Mutating a minibinder against a tail assembly chaperone

The target was the tail assembly chaperone from Gemmobacter caeni.

Target sequence: MRKISDLPFVKTNGKELHIWAPEVTGDYQKDCATGNAYAADLVKFMEETGNPTVFAHIVKAMPAKTGAVEIGFLTAIAMKAVGLRYPAA

Starting binder sequence: SPIEDAAGVTSLKDAAVLLVLYAWRMRPGGRLSDEIRRDIRSFLRSARAKAKRTGDPALLAFAERLLQ

Co-folded model of the target and the binder:
């Protein structure tokens, strides 16, 4: 059974759960790629659990000022939702 | 289409959330538990409230369509 803590961007600190704790390098291209990889991991999690609202909770936990990791994550998962993932096209 | 519904929404976060929730709800053969359906509706109502508060008509229209 997949738990949210199995995701690479989720960290626990003692009993505190941080559902958006990405690794950030400061290199825009590397950080976008990290975000893309995180999006792929989350899609698998949502498929296995049947729970799409975890994505909404993660977005709510993001900082107001988004960096390259957040941009890469959001754009990749939006593409999977509307184009590459949804067979209606 | 989800792409057309998202057109004009200015926030990447808001657009992405609604697109993902829509895609999962509309998946062929997909079933959502009652708990998840309620959670989705809660997020959609929050998006509607935000759209009214910030004056984002594209977000408002998208959220309202999904709440039907």
């Amino acid at each position: 059974m997949r738990k949210i803590s199995d995701l690479p961007f989720v960290k626990t600190n003692g009993k505190e759960l941080h559902i958006w704790a990405p690794e950030v390098t400061g290199d825009y291209q590397k950080d976008c790629a990290t975000g893309n990889a995180y999006a792929a991991d989350l899609v698998k999690f949502m498929e296995e659990t049947g729970n799409p609202t975890v994505f909404a909770h993660i977005v709510k936990a993001m900082p107001a000022k988004t960096g390259a990791v957040e941009i890469g994550f959001l754009t990749a998962i939006a593409m999977k939702a509307v184009g590459l993932r949804y067979p209606a096209a | 289409s989800p792409i057309e519904d998202a057109a004009g929404v200015t926030s990447l976060k808001d657009a992405a959330v609604l697109l993902v929730l829509y895609a999962w709800r509309m998946r062929p053969g997909g079933r959502l538990s009652d708990e998840i359906r309620r959670d989705i509706r809660s997020f959609l109502r929050s998006a509607r409230a935000k759209a009214k508060r910030t004056g984002d008509p594209a977000l408002l229209a998208f959220a309202e369509r999904l709440l039907q």

Every structure and outcome described here is a computed prediction, with no experiment behind it.

The first variant combined K13E and L19T, and it was predicted to be deleterious, leaving the starting design as the incumbent. Lys13, in the binder's first helix, had lain against the target's Val59 and Met62 and hydrogen-bonded to the backbone of Pro63. Glutamate, shorter and unable to donate such a bond, kept only Val59. Binder Leu19 had merely grazed the target, so the lysine seemed the likelier loss.

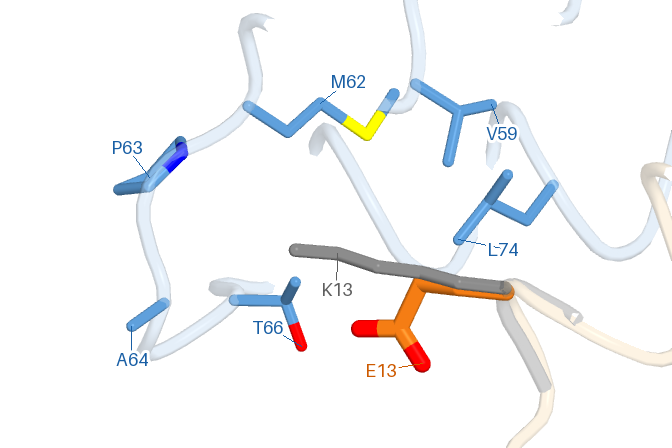
K13E, with the old side chain in gray, the new one in orange, and target residues including Val59, Met62 and Pro63 in blue. In every panel, a dashed line is a polar contact in that particular model; the text goes by what most predictions agree on, which may be fewer bonds.

L12A, V20T and F43L together were also predicted to be deleterious. In the first helix, alanine gave up Leu12's contacts with the target's Leu74 and Thr75, and threonine lost Val20's contact with target Met46. In the second helix, position 43 no longer reached target His57. Thinner packing in several places probably added up.

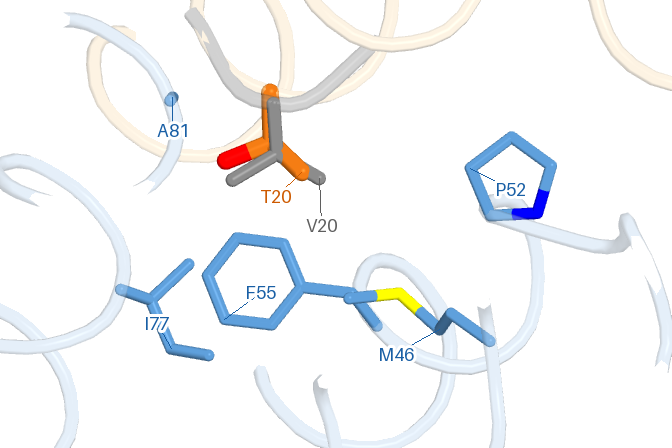
V20T beside the target's Met46, Phe55 and Ile77.

For V20M with P28M, the prediction was strongly deleterious, and the binder could no longer be placed reliably. Val20 had nestled against the target's Met46, Phe55 and Ile77, while Pro28, in a binder loop, had touched target Pro87. Methionine may have been too long for the first site, or the loop may have needed proline's stiffness.

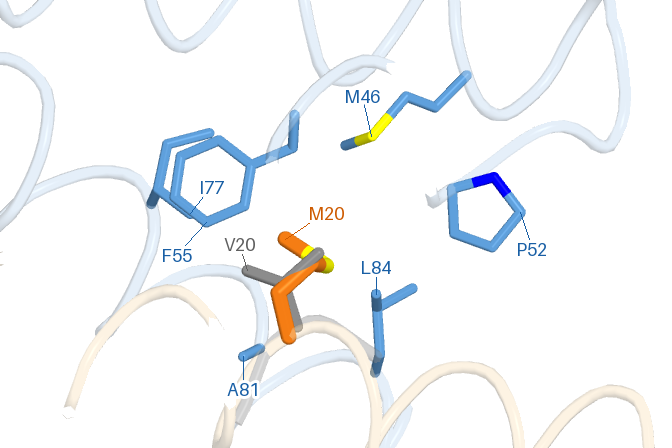
V20M among target residues Met46, Phe55, Ile77 and Leu84.

Pairing V20A with R27K was predicted to be deleterious. Alanine still touched the target's Phe55 but fell short of Met46 and Ile77, and the loop substitution removed only a glancing contact with target Glu47. This suggested that a lone methyl group underfilled the hydrophobic patch.

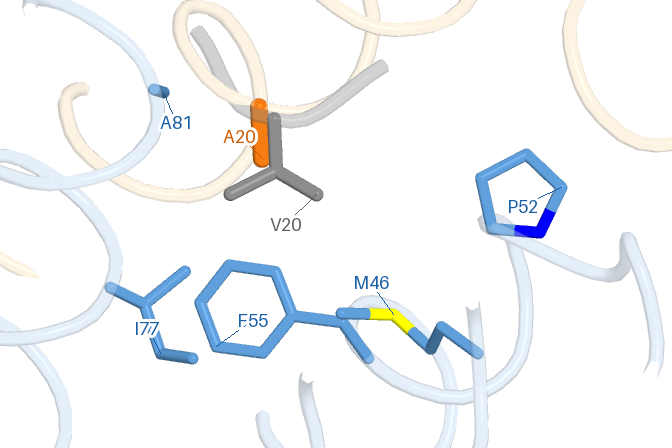
V20A with the target's Met46, Phe55 and Ile77.

Next came K13W, W24D and F43A, predicted to be strongly deleterious. No dependable binding arrangement emerged. Besides replacing the lysine, this variant put a charge where binder Trp24 had covered the target's Met46, Glu47 and Pro52, and removed the ring that had rested on target Thr53, Ala56 and His57. Any of these could have been responsible.

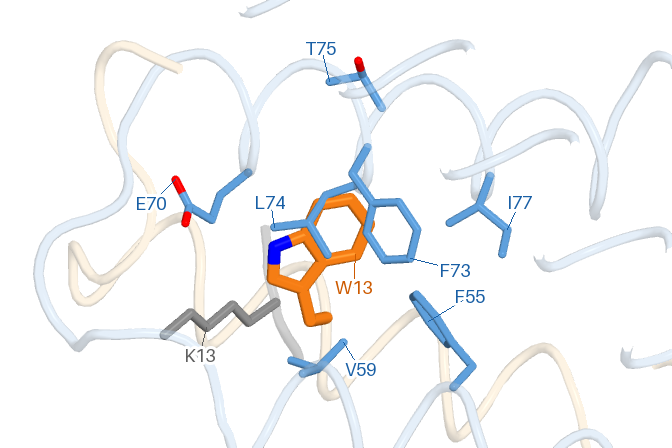
K13W, overlaid on the incumbent's pose, near target Phe55, Val59 and Leu74.

The combination of K13N, D39N and F43I was likewise predicted to be strongly deleterious, with the binder's position left uncertain. Asp39, in the second helix, had hydrogen-bonded to target Thr53, which binder Phe43 also touched. Both contacting helices were thus altered at once, and their contributions could not be separated.

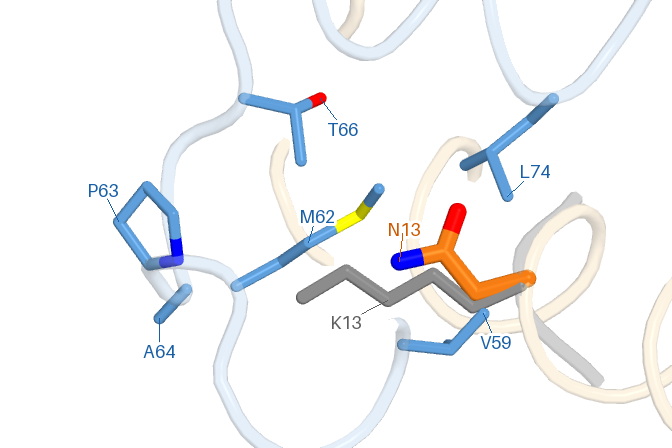
K13N beside target Val59, Met62 and Pro63.

K13F and R27S gave a strongly deleterious prediction and no trustworthy complex. Binder Arg27 had hardly met the target, so suspicion fell mainly on position 13. A rigid phenyl ring offers neither lysine's flexible reach nor an amino group for the target's backbone.

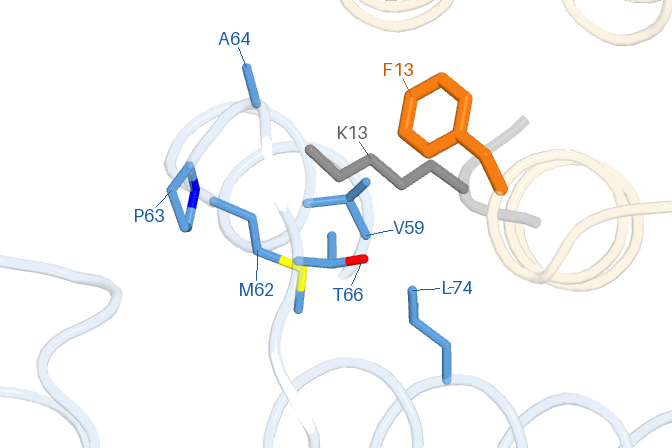
K13F facing the target's Val59, Met62, Pro63 and Thr66.

A variant carrying V17Y and F43L was predicted to be strongly deleterious, and it did not dock convincingly. Val17, in the first helix, had sat close against the target's Phe55, Ala56 and Val59. Because F43L had appeared earlier in a variant that still docked, crowding by the tyrosine was the more plausible cause.

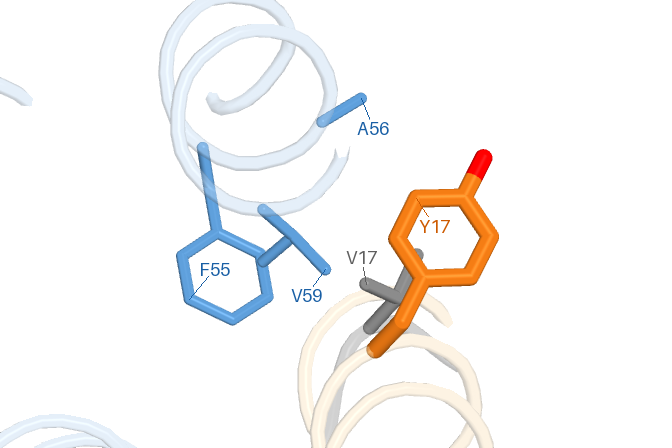
V17Y against target Phe55, Ala56 and Val59.

Together, I3K, A16L and F43W were predicted to be deleterious. Leu16, in the first helix, added the target's Ala78 to alanine's contacts with Phe55 and Leu74, and Trp43 reached target Lys60. However, position 3 let go of target Val82, binder Leu12 came away from Leu74 and Thr75, and binder Lys13 traded Met62 for Leu74. The larger side chains may have gained contacts at their neighbors' expense.

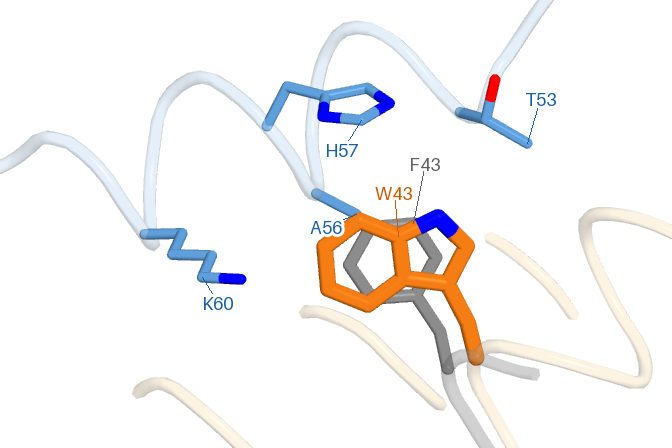
F43W alongside the target's Thr53, Ala56, His57 and Lys60.

With K13L, L19F and M26Y, all in the first helix, the predicted effect was strongly deleterious. There was no reliable structure to inspect. Leucine could mimic lysine's hydrocarbon stem but not its polar tip, though the new rings, at positions that had made little or no contact, might also have interfered.

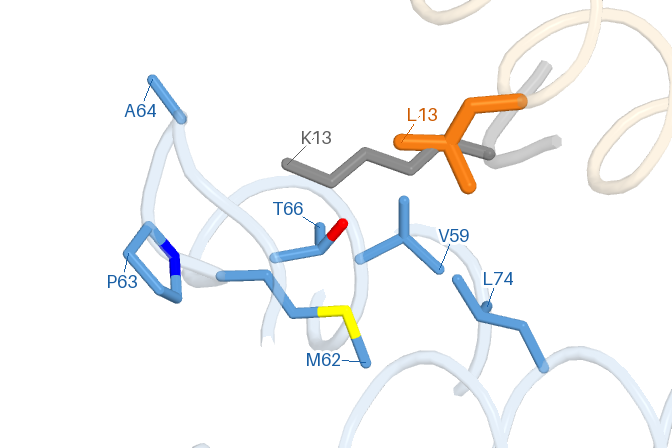
K13L near target Val59, Met62 and Pro63.

P2V, K13N and A16R were predicted to be strongly deleterious as well, leaving the docking unresolved. Binder Pro2 had made no lasting contact. Beyond the loss of the lysine, arginine brought a long, charged side chain to where Ala16 had met the target's Phe55 and Leu74, probably a poor match in both size and polarity.

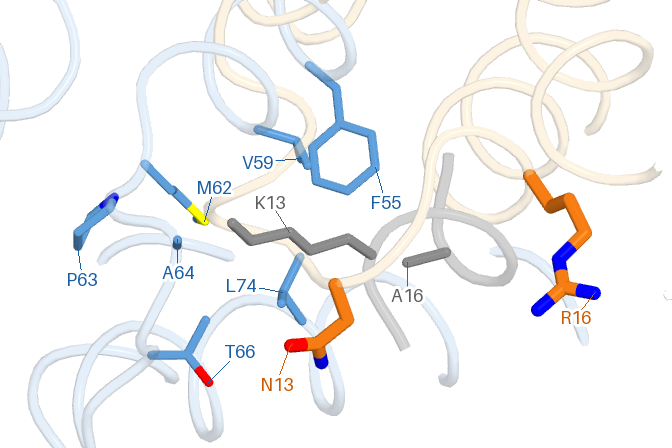
K13N and A16R, superimposed on the incumbent's pose, with target Phe55, Val59, Met62 and Leu74.

The pairing of E4S and L12I was predicted to be strongly beneficial, and it became the incumbent. Ile12 kept the target's Leu74 and exchanged Thr75 for Thr66 and Ile71. The whole binder shifted: its Lys13 gained a hydrogen bond to the backbone of Met62, its Val20 reached Ala78, and its Leu32 replaced Ile3 against Val82, while some contacts with target Asn51 and Thr53 lapsed. Position 4 stayed off the interface, so isoleucine's branching near the backbone may have encouraged the new fit, although neither mutation was tested alone.

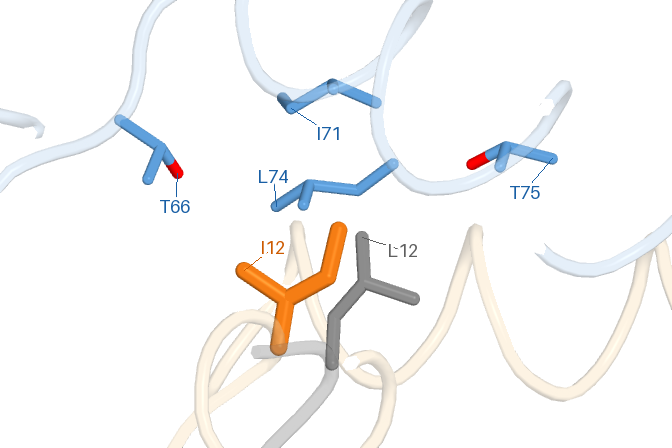
L12I among the target's Thr66, Ile71, Leu74 and Thr75.

On that background, G30Y with A58F was predicted to be strongly deleterious, and no credible placement was found. Ala58, in the binder's third helix, had been touching target Ile71, perhaps with no room for a ring. Gly30 had only brushed target Arg85, but its loop may have relied on glycine's flexibility.

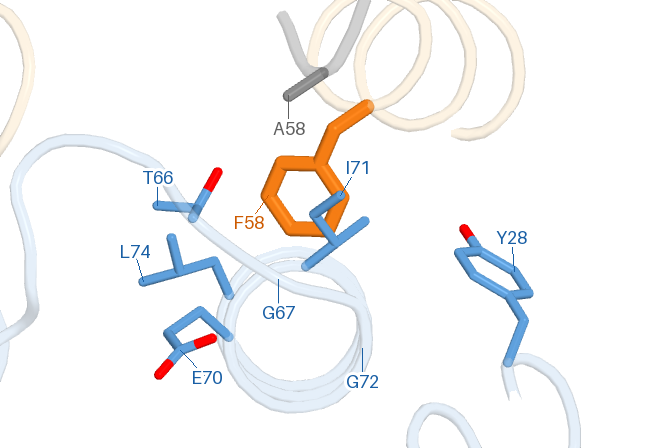
A58F, laid onto the incumbent's pose, near target Thr66, Glu70 and Ile71.

I36A and A61S were predicted to be beneficial, and both were carried forward. Neither position, in the second and third helices respectively, held a steady contact with the target just before or after the change. The contacts did not explain this gain.

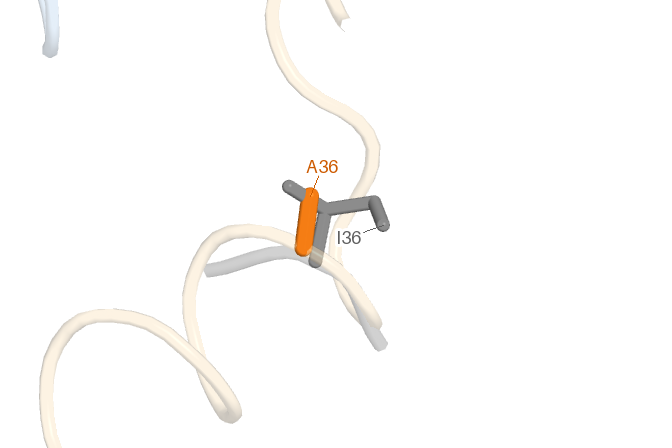
I36A, with no target residue near enough to be drawn.

For A16G plus L32Q, the prediction was strongly deleterious, without a well-defined complex. Glycine removed the methyl group that had met the target's Phe55 and Leu74, and it tends to loosen helices. Glutamine made the loop's contact with target Val82 polar. Either change could have undermined the hydrophobic packing.

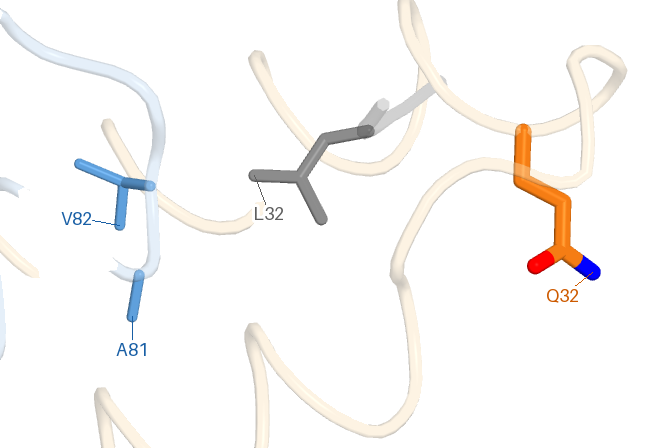
L32Q, placed on the incumbent's pose, beside target Ala81 and Val82.

A16Y and R65D were also predicted to be strongly deleterious, and the binding mode became uncertain. Tyrosine was probably too large for Ala16's place against target Leu74. In the third helix, aspartate also shortened the side chain that had leaned on target Thr75 and reversed its charge.

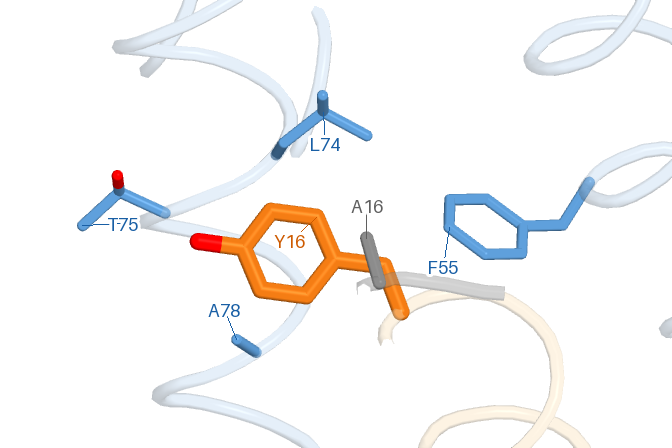
A16Y with the target's Phe55, Leu74, Thr75 and Ala78.

The variant with L21Y, R31E and R65T was predicted to be beneficial and took over as the incumbent. Leu21, in the first helix, had touched only target Pro52. Tyrosine spread across Pro52, Phe55 and Ala56 and hydrogen-bonded to the backbone of Pro52 and Ala56. Binder Trp24 gained Phe55 and Ala81, although binder Val17 lost Phe55 and Ala56, and Lys13 lost its bond to target Pro63. Since position 31 stayed clear of the target and Thr65 simply kept target Thr75, the tyrosine was a plausible, though unproven, source of the gain.

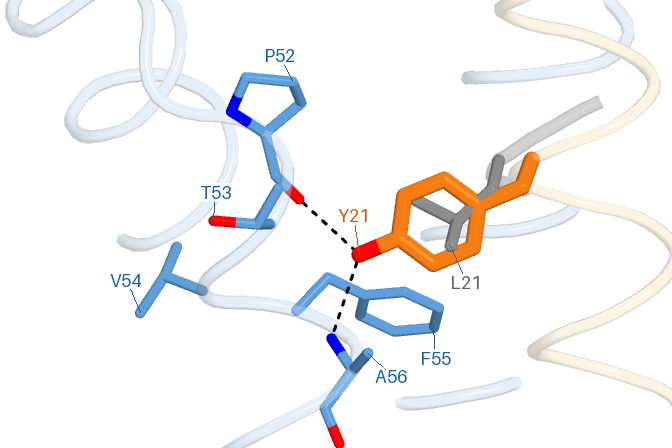
L21Y against target Pro52, Phe55 and Ala56.

A16S with A58M was predicted to be strongly deleterious. Both new side chains kept their target partners, Leu74 and Ile71 respectively. Elsewhere, binder Ile12 lost Thr66, Trp24 lost the target's Phe55, and Lys13 stopped packing against target Met62, although it gained backbone hydrogen bonds and binder Val17 recovered Phe55. Added polarity or bulk may have disturbed the fit, but these mixed changes hardly explained so large an effect.

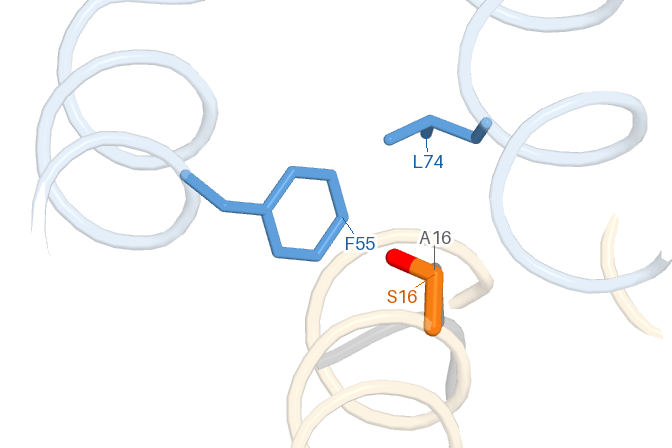
A16S beside the target's Phe55 and Leu74.

The best design overall therefore carried E4S, L12I, L21Y, R31E, I36A, A61S and R65T, a set predicted to be strongly beneficial relative to the start, with a confidently modelled interface.

Final binder sequence: SPISDAAGVTSIKDAAVLLVYYAWRMRPGGELSDEARRDIRSFLRSARAKAKRTGDPALLSFAETLLQ

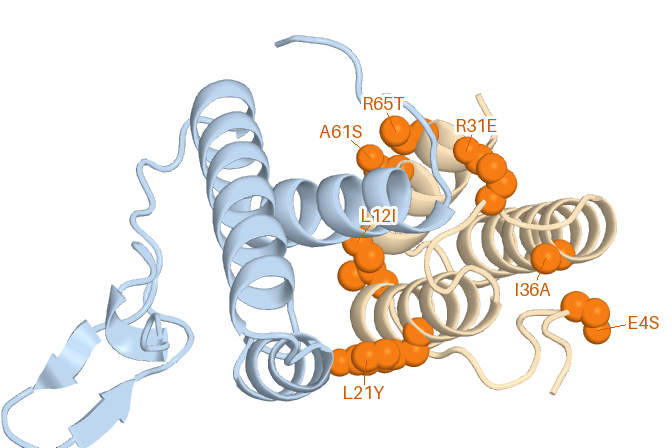
The whole final complex, with the target in pale blue, the binder in pale orange, and side chains that differ from the start as orange spheres.

What the predictions favored was a largely hydrophobic first helix fitted closely to the target's helical surface. The binder did best with isoleucine at 12 against Thr66, Ile71 and Leu74, alanine at 16 against Leu74, and compact valines at 17 and 20, the former on Val59 and the latter among Phe55, Ile77, Ala78 and Ala81. Its aromatic Tyr21 and Trp24 covered the region around Pro52 and Phe55, and both Tyr21 and Lys13 combined packing with hydrogen bonds to the target's backbone.

Around that core, the binder's Leu19, Ala23, Leu32 and Ile40 gathered on target Val82, while its Arg27 and Arg37 bonded to the target backbone from Lys80 to Val82. Its third helix laid Ala58, Phe62, Thr65 and Leu66 along the target from Ile71 to Met79.

Because mutations always came in groups, the cautions are inferences. The predictions disfavored variants that replaced binder Lys13, Ala16 or Val20, added bulk at 17 or 58, or put polar side chains at 24 or 32. They favored small side chains where the helices met closely, larger hydrophobic ones where there was room, and polar tips able to reach the target's backbone.